The starting design is a 68-residue minibinder that lays three strands, with some help from two helices, against the strands and loops of a LAGLIDADG endonuclease from an unclassified Gilsonvirus. All structures and binding effects here come from computation rather than measurement.

Target (possibly one domain of the protein): MNENDLSYIAGFFDGEGCAYVSNPKASNGKRYPRVLAKIAQNDREVLDWIAELFGFGKVYGKGDGTANMNIVFASKQARKFLTAVEPYLRVKKESVTEILDLHGREPM

Starting binder: MPPRLTRAERIWLRIRDALGIELLMFVDGDIAIFEYEDIDVVVPLDGDEGETSRSAAAEIRRALRRRQ

Predicted structure:
Amino acid sequence: MNENDLSYIAGFFDGEGCAYVSNPKASNGKRYPRVLAKIAQNDREVLDWIAELFGFGKVYGKGDGTANMNIVFASKQARKFLTAVEPYLRVKKESVTEILDLHGREPM
Amino acid sequence: MPPRLTRAERIWLRIRDALGIELLMFVDGDIAIFEYEDIDVVVPLDGDEGETSRSAAAEIRRALRRRQ
Repeated sequence: MNENDLSYIAGFFDGEGCAYVSNPKASNGKRYPRVLAKIAQNDREVLDWIAELFGFGKVYGKGDGTANMNIVFASKQARKFLTAVEPYLRVKKESVTEILDLHGREPM
Repeated sequence: MPPRLTRAERIWLRIRDALGIELLMFVDGDIAIFEYEDIDVVVPLDGDEGETSRSAAAEIRRALRRRQ
């Protein structure tokens, strides 16, 4: 991956992305906080490109224009994605840095 | 009357049966996350249950093979 692609994706994440901690009750009745990262976009082609570039990430949605498509990263993969784009973020840098400080950075 | 299984629970049971493993499941909106040890798989809940279950089981199976 090159710096230009990461900078572009960071700008895209600043505009359309969301990073957060998910803590619902798991199937065993306990809670295990998990980092999630998502990007919502009508254009599947850019989401497929992001998944190809990273080698992970789940692209899903109807693809018929009735709702946004999404790419989602969970847990370790979310921390890998956020760690990679963190240096290039502007709008969401502080919130992403806080999440990574608390939950750990995961280099690629 | 026993409660009806959710879509996520139906997929979860199919994966457990296909692989013979115990995995954790949790739901976040329109996705479920299945965990076995250090393997995490994201499963969208808006697709076909059969295809989704087979795809997730295959993904976990591939990850288990990589440990060798």

The binder's Met25 forms backbone hydrogen bonds with target Ser27, and its Phe26 rests against target Pro24, Ala26 and Arg34. Binder Asp28, Glu35 and Glu59 form salt bridges with target Lys38, Arg34 and Lys58, respectively. Each mutant is built on and compared with the baseline, the best design so far.

D28E lengthens the binder's Asp28, which hydrogen-bonds to target Tyr20 and Ser22, touches Leu36 and pairs with Lys38. For this mutant, binding probably deteriorates. Glutamate keeps Ser22 and Leu36 but loses Tyr20 and the salt bridge, suggesting that its charge sits too far out.

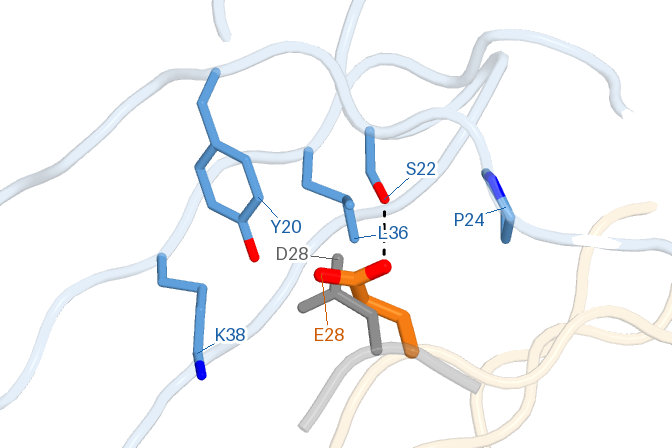
D28E beside target Tyr20, Ser22, Leu36 and Lys38, with the old side chain gray, the new one orange and target residues blue. These views use one predicted model apiece and draw its polar contacts as dashes; the text counts only contacts that most of the models share.

E35I replaces the glutamate paired with target Arg34. The predicted consequence is weakened binding. The binder adopts a different pose, with isoleucine against target Leu36, so the salt bridge may help hold it in register.

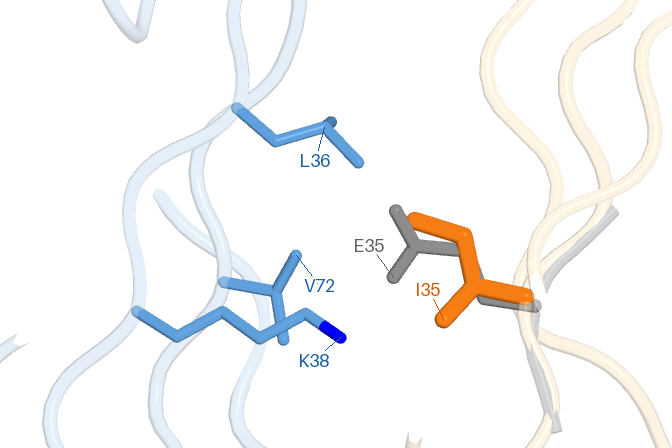
E35I near target Leu36, Lys38 and Val72, with the old binder overlaid on the new pose.

I31A trims the isoleucine resting on target Tyr60, while E35L removes the partner of target Arg34. This form is predicted to perform far worse than the baseline. No reliable placement emerges. Losing both a hydrophobic contact and a charge pair may be too much, though their shares are unknown.

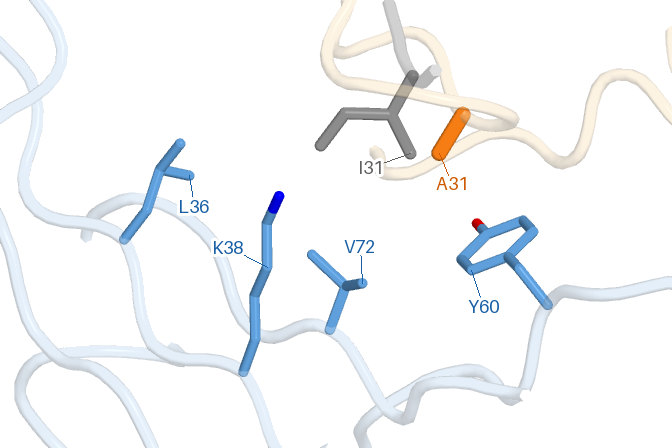
I31A with target Leu36, Lys38, Tyr60 and Val72.

L24H changes a leucine lying against target Asn28 and Tyr32, and D46N an aspartate grazing target Tyr60 and Gly61. With both included, the binder is expected to underperform the baseline badly. Histidine only brushes target Ser27, Asn46 makes no lasting contact, and binder Trp12 loses its hold on Ser27. Poorer packing along that target loop is a plausible cause.

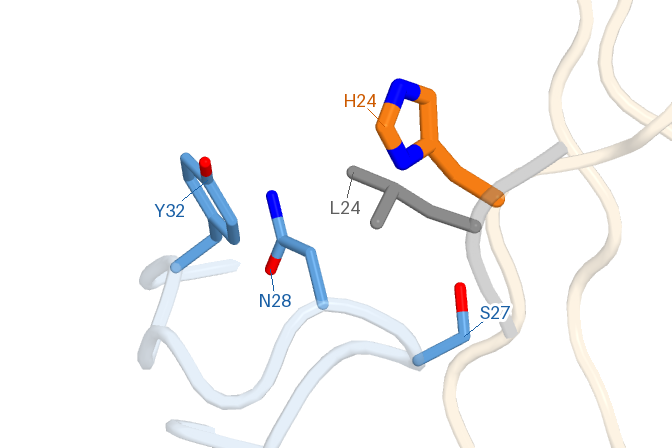
L24H with target Ser27, Asn28 and Tyr32.

D28S shortens the aspartate that engages target Tyr20, Ser22, Leu36 and Lys38. The thing to know about this swap is that it greatly weakens the modelled interaction. Serine only skims the first three, and seems too small to replace either the polar bonds or the packing.

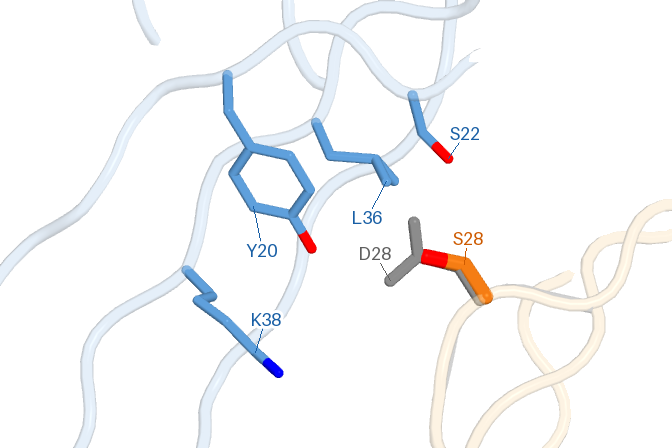
D28S with target Tyr20, Ser22, Leu36 and Lys38.

D28V makes that same aspartate hydrophobic, and D40N neutralizes one touching target Ser75. The pair is a predicted gain for binding and becomes the baseline. Val28 nestles against target Ser22, Pro24 and Leu36, where the nonpolar proline and leucine probably suit it. Asn40 hydrogen-bonds to the backbone of target Ala74 and reaches Gln77, and binder Asp38 gains a salt bridge to target Lys76. Either swap could contribute.

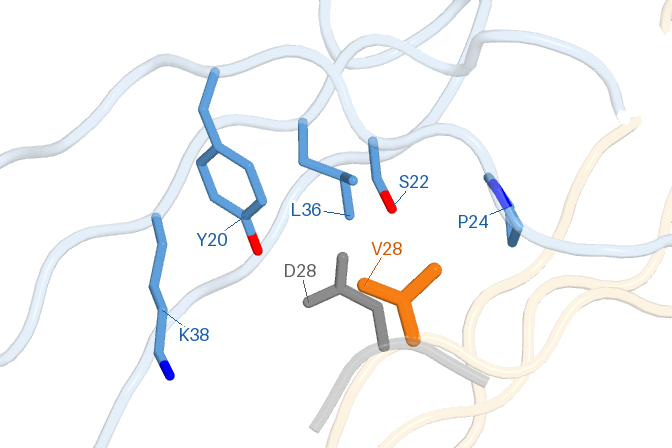
D28V with target Tyr20, Ser22, Pro24, Leu36 and Lys38.

N40D reverts the asparagine touching target Ala74, Ser75 and Gln77, while D46S changes a loop residue with no stable contact. For this mutant, binding probably persists about unchanged, and the baseline stays. Asp40 hydrogen-bonds to the backbone of target Lys76 instead, and Ser46 grazes target Gly61 and Lys62. This hints that Val28 supplied most of the earlier gain, unless these two swaps offset each other.

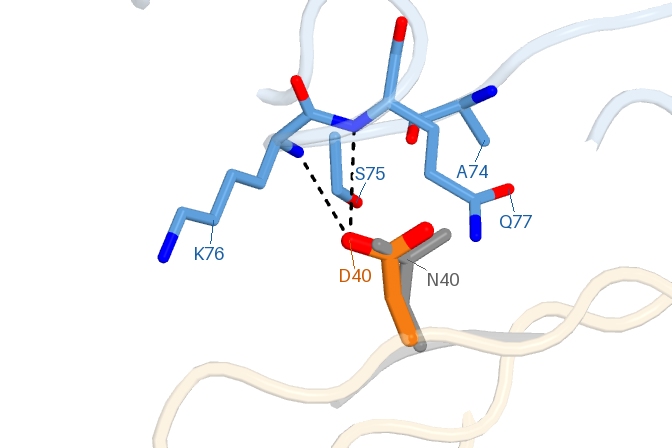
N40D with target Ala74, Ser75, Lys76 and Gln77.

F34V shrinks a residue in the binder's second strand that has no lasting target contact. The computed consequence is strengthened binding, and the swap joins the baseline. Valine also stays clear of the target, so contacts do not explain the gain. Its preference for strands might steady the binder's sheet.

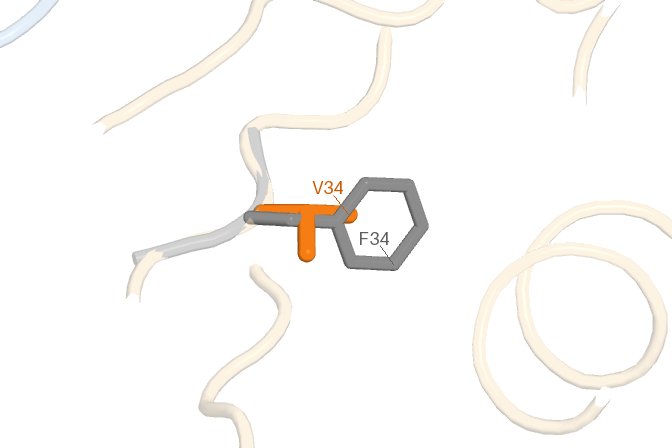
F34V, with no target residue near enough to show.

W12Y changes the tryptophan against target Ser27, and V28E the valine against target Ser22, Pro24 and Leu36. This form is predicted to perform far worse than the baseline. Tyrosine loses steady contact, while glutamate hydrogen-bonds to Ser22 and keeps Leu36 but leaves Pro24. Both sites appear less well packed.

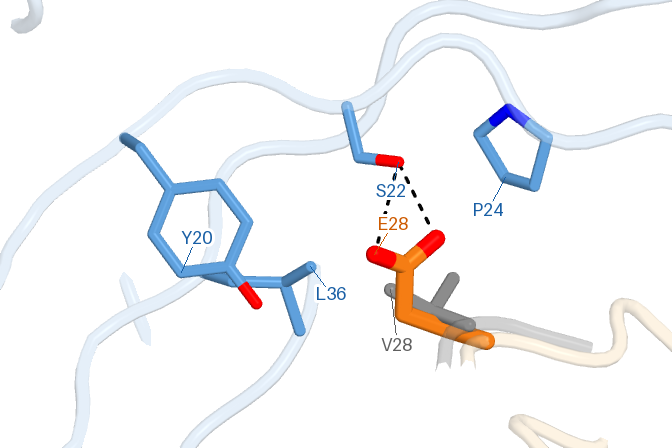
V28E with target Tyr20, Ser22, Pro24 and Leu36.

V28E next accompanies T52I, changing the valine beside target Pro24 and a helix threonine without stable target contact. With these included, the binder is expected to fall far short of the baseline. Glu28 hydrogen-bonds to target Tyr20 and Ser22, and Ile52 stays off the interface. The new polar bonds apparently cannot make up for the pair's cost.

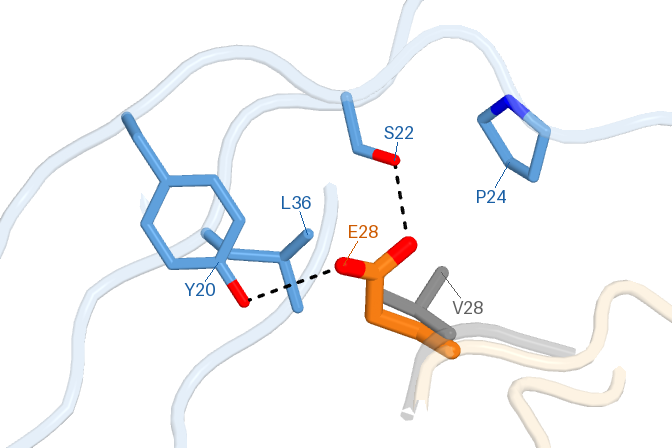
The V28E side chains among target Tyr20, Ser22, Pro24 and Leu36.

P2R and Y36S alter a loop proline and a strand tyrosine, neither in regular contact with the target. Together they weaken the predicted interaction. Neither replacement gains a contact, so the interface offers no explanation.

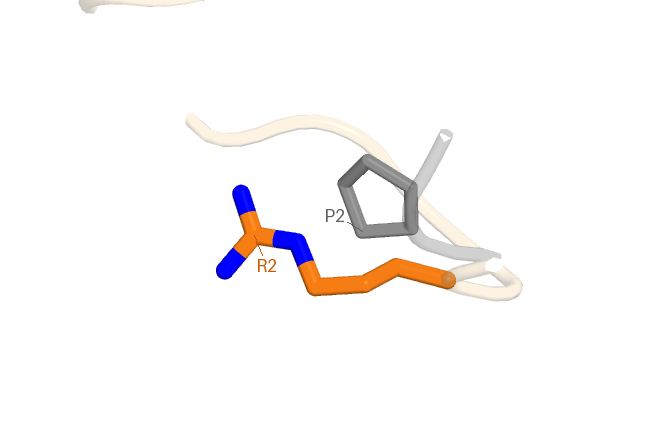
P2R, with no target residue within drawing range.

L23F enlarges a leucine that brushes target Ser27, and V28E again replaces the valine on target Ser22, Pro24 and Leu36. The pair is a large predicted loss for binding. Phenylalanine still only brushes Ser27, and glutamate again leaves Pro24. Binder Asp38 also loses target Lys76 and binder Asn40 slips off target Ser75, suggesting a wider disturbance.

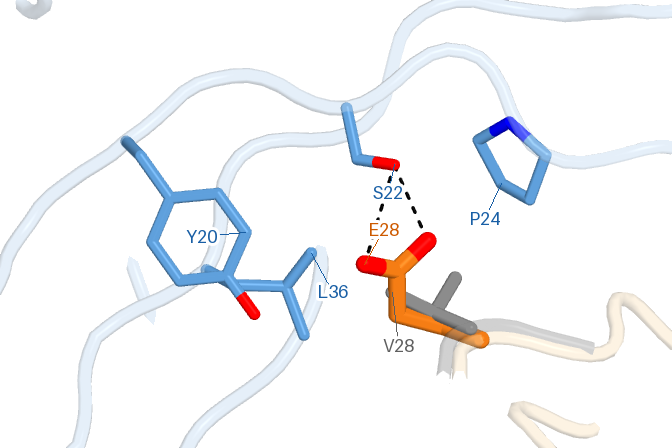
V28E facing target Tyr20, Ser22, Pro24 and Leu36.

V28E alone tests the valine's fit against those same target residues. For this mutant, binding probably deteriorates. Glutamate hydrogen-bonds to Ser22 and touches Leu36 but misses Pro24, so compact nonpolar packing seems worth more here than that bond. The drop is smaller than in the double mutants with V28E, suggesting that the other swaps added costs.

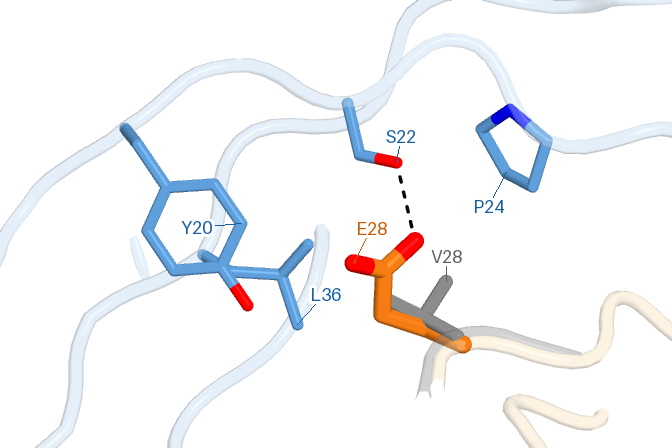
V28E on its own, with target Tyr20, Ser22, Pro24 and Leu36.

W12Y and I15V shrink two residues in the binder's first helix, of which only Trp12 rests on the target, at Ser27. The predicted consequence is weakened binding. Tyr12 merely grazes Ser27 and Val15 makes no steady contact, so the smaller ring may be responsible.

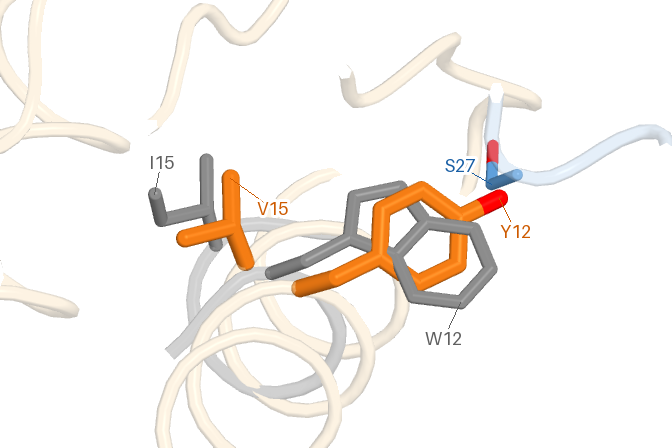
W12Y and I15V with target Ser27.

W12Y and L23F change the tryptophan resting on target Ser27 and the leucine brushing it. This form is predicted to perform worse than the baseline. Tyrosine keeps the contact this time, phenylalanine stays marginal, and binder Ile31 gains target Val72. However, the links from binder Asp38 to target Lys76 and from binder Asn40 to target Ser75 disappear, which may outweigh that gain.

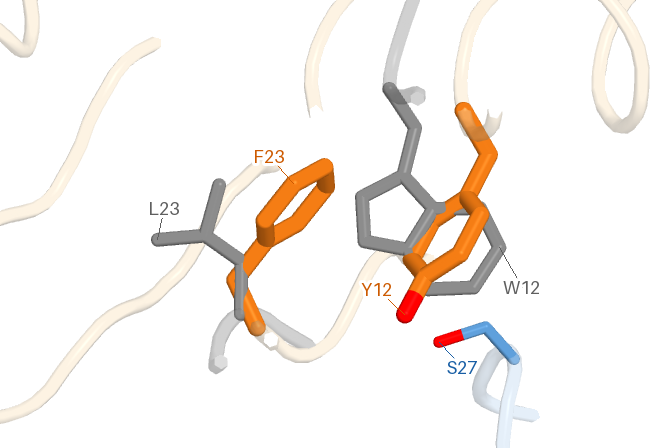
W12Y and L23F with target Ser27.

W12Y alone replaces the tryptophan on target Ser27. With it included, the binder is expected to underperform the baseline. Tyrosine makes only glancing contact, and binder Asn40 stops resting against target Gln77. Since tyrosine does no good even in the mutant where it reaches Ser27, tryptophan's broader ring may also help seat the binder as a whole.

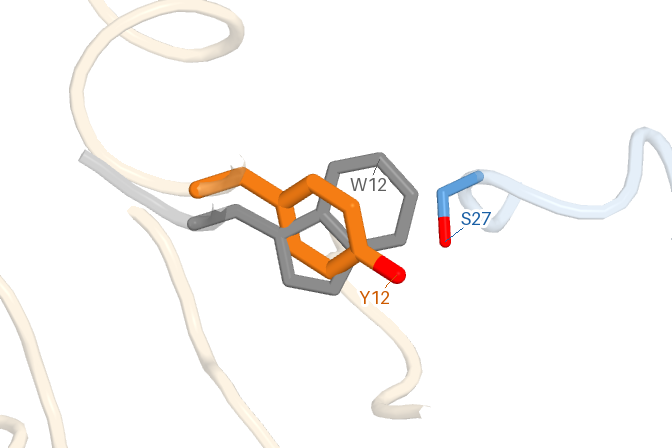
W12Y on its own, with target Ser27.

Y36S alone removes an aromatic ring that has no stable target contact. It weakens the predicted interaction. Serine makes no such contact either, so the tyrosine may support the binder's own fold. This swap could account for the loss seen when it was paired with P2R.

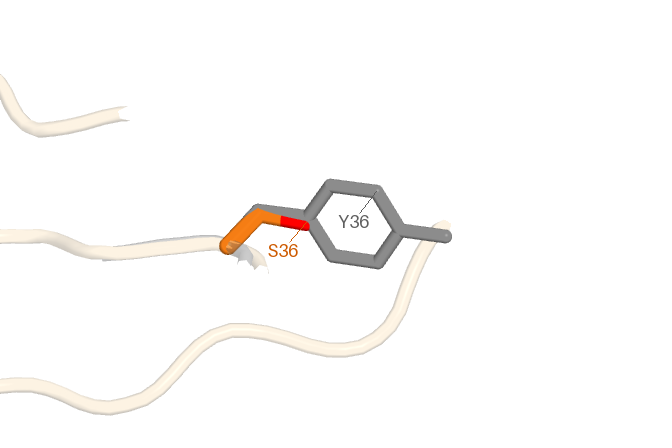
Y36S, with no target residue close enough to show.

V42D puts a charge in place of the valine lying against target Lys58, Val72 and Ala74. It is a large predicted loss for binding. The binder no longer finds a dependable pose. Despite the nearby lysine, burying a carboxylate against valine and alanine is probably too costly.

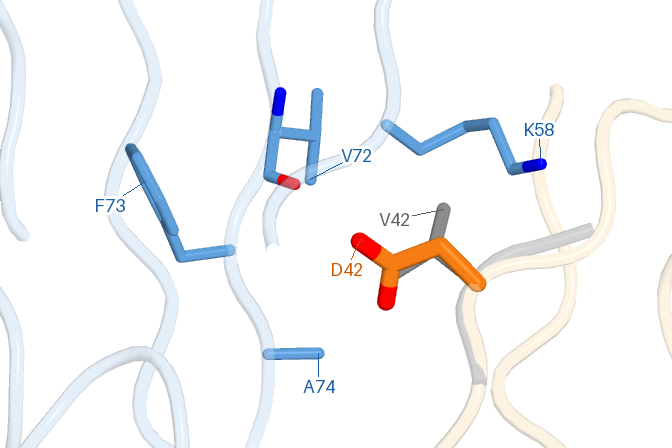
V42D overlaid on the earlier design's pose, with target Lys58, Val72, Phe73 and Ala74.

The best design overall carries D28V, F34V and D40N. It has a confidently modelled interface and is predicted to bind far better than the starting design.

Final binder: MPPRLTRAERIWLRIRDALGIELLMFVVGDIAIVEYEDINVVVPLDGDEGETSRSAAAEIRRALRRRQ

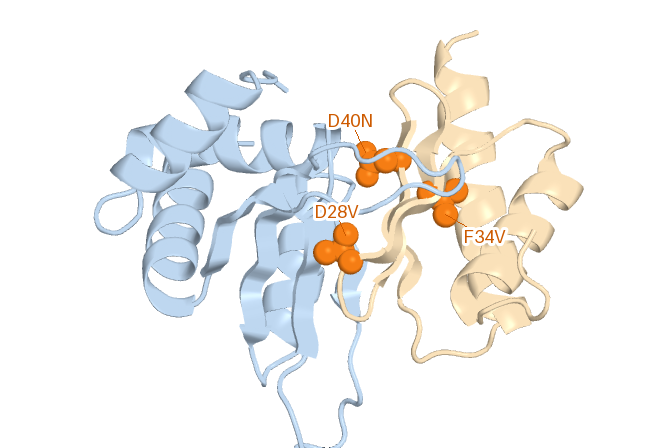
The final complex, with the target pale blue, the binder pale orange and side chains changed from the start as orange spheres.

For this target, the predictions favor compact hydrophobic side chains at binder positions 28 and 42, with valine against target Pro24 and Leu36 and again against target Val72 and Ala74. They favor tryptophan at 12, beside target Ser27, and glutamate at 35, paired with target Arg34. Position 40 appears to accept asparagine or aspartate. The modelled interface also rests on the binder's Met25 backbone and Phe26 along the Ser27 loop, its Asp30, Ile31 and Pro44 around target Tyr60, and its Asp38 and Glu59 opposite target Lys76 and Lys58, though none of these was tested alone.

Away from the interface, the predictions prefer valine to phenylalanine at 34 and tyrosine to serine at 36. They argue against glutamate or serine at 28, aspartate at 42, tyrosine at 12 and a hydrophobic replacement for Glu35.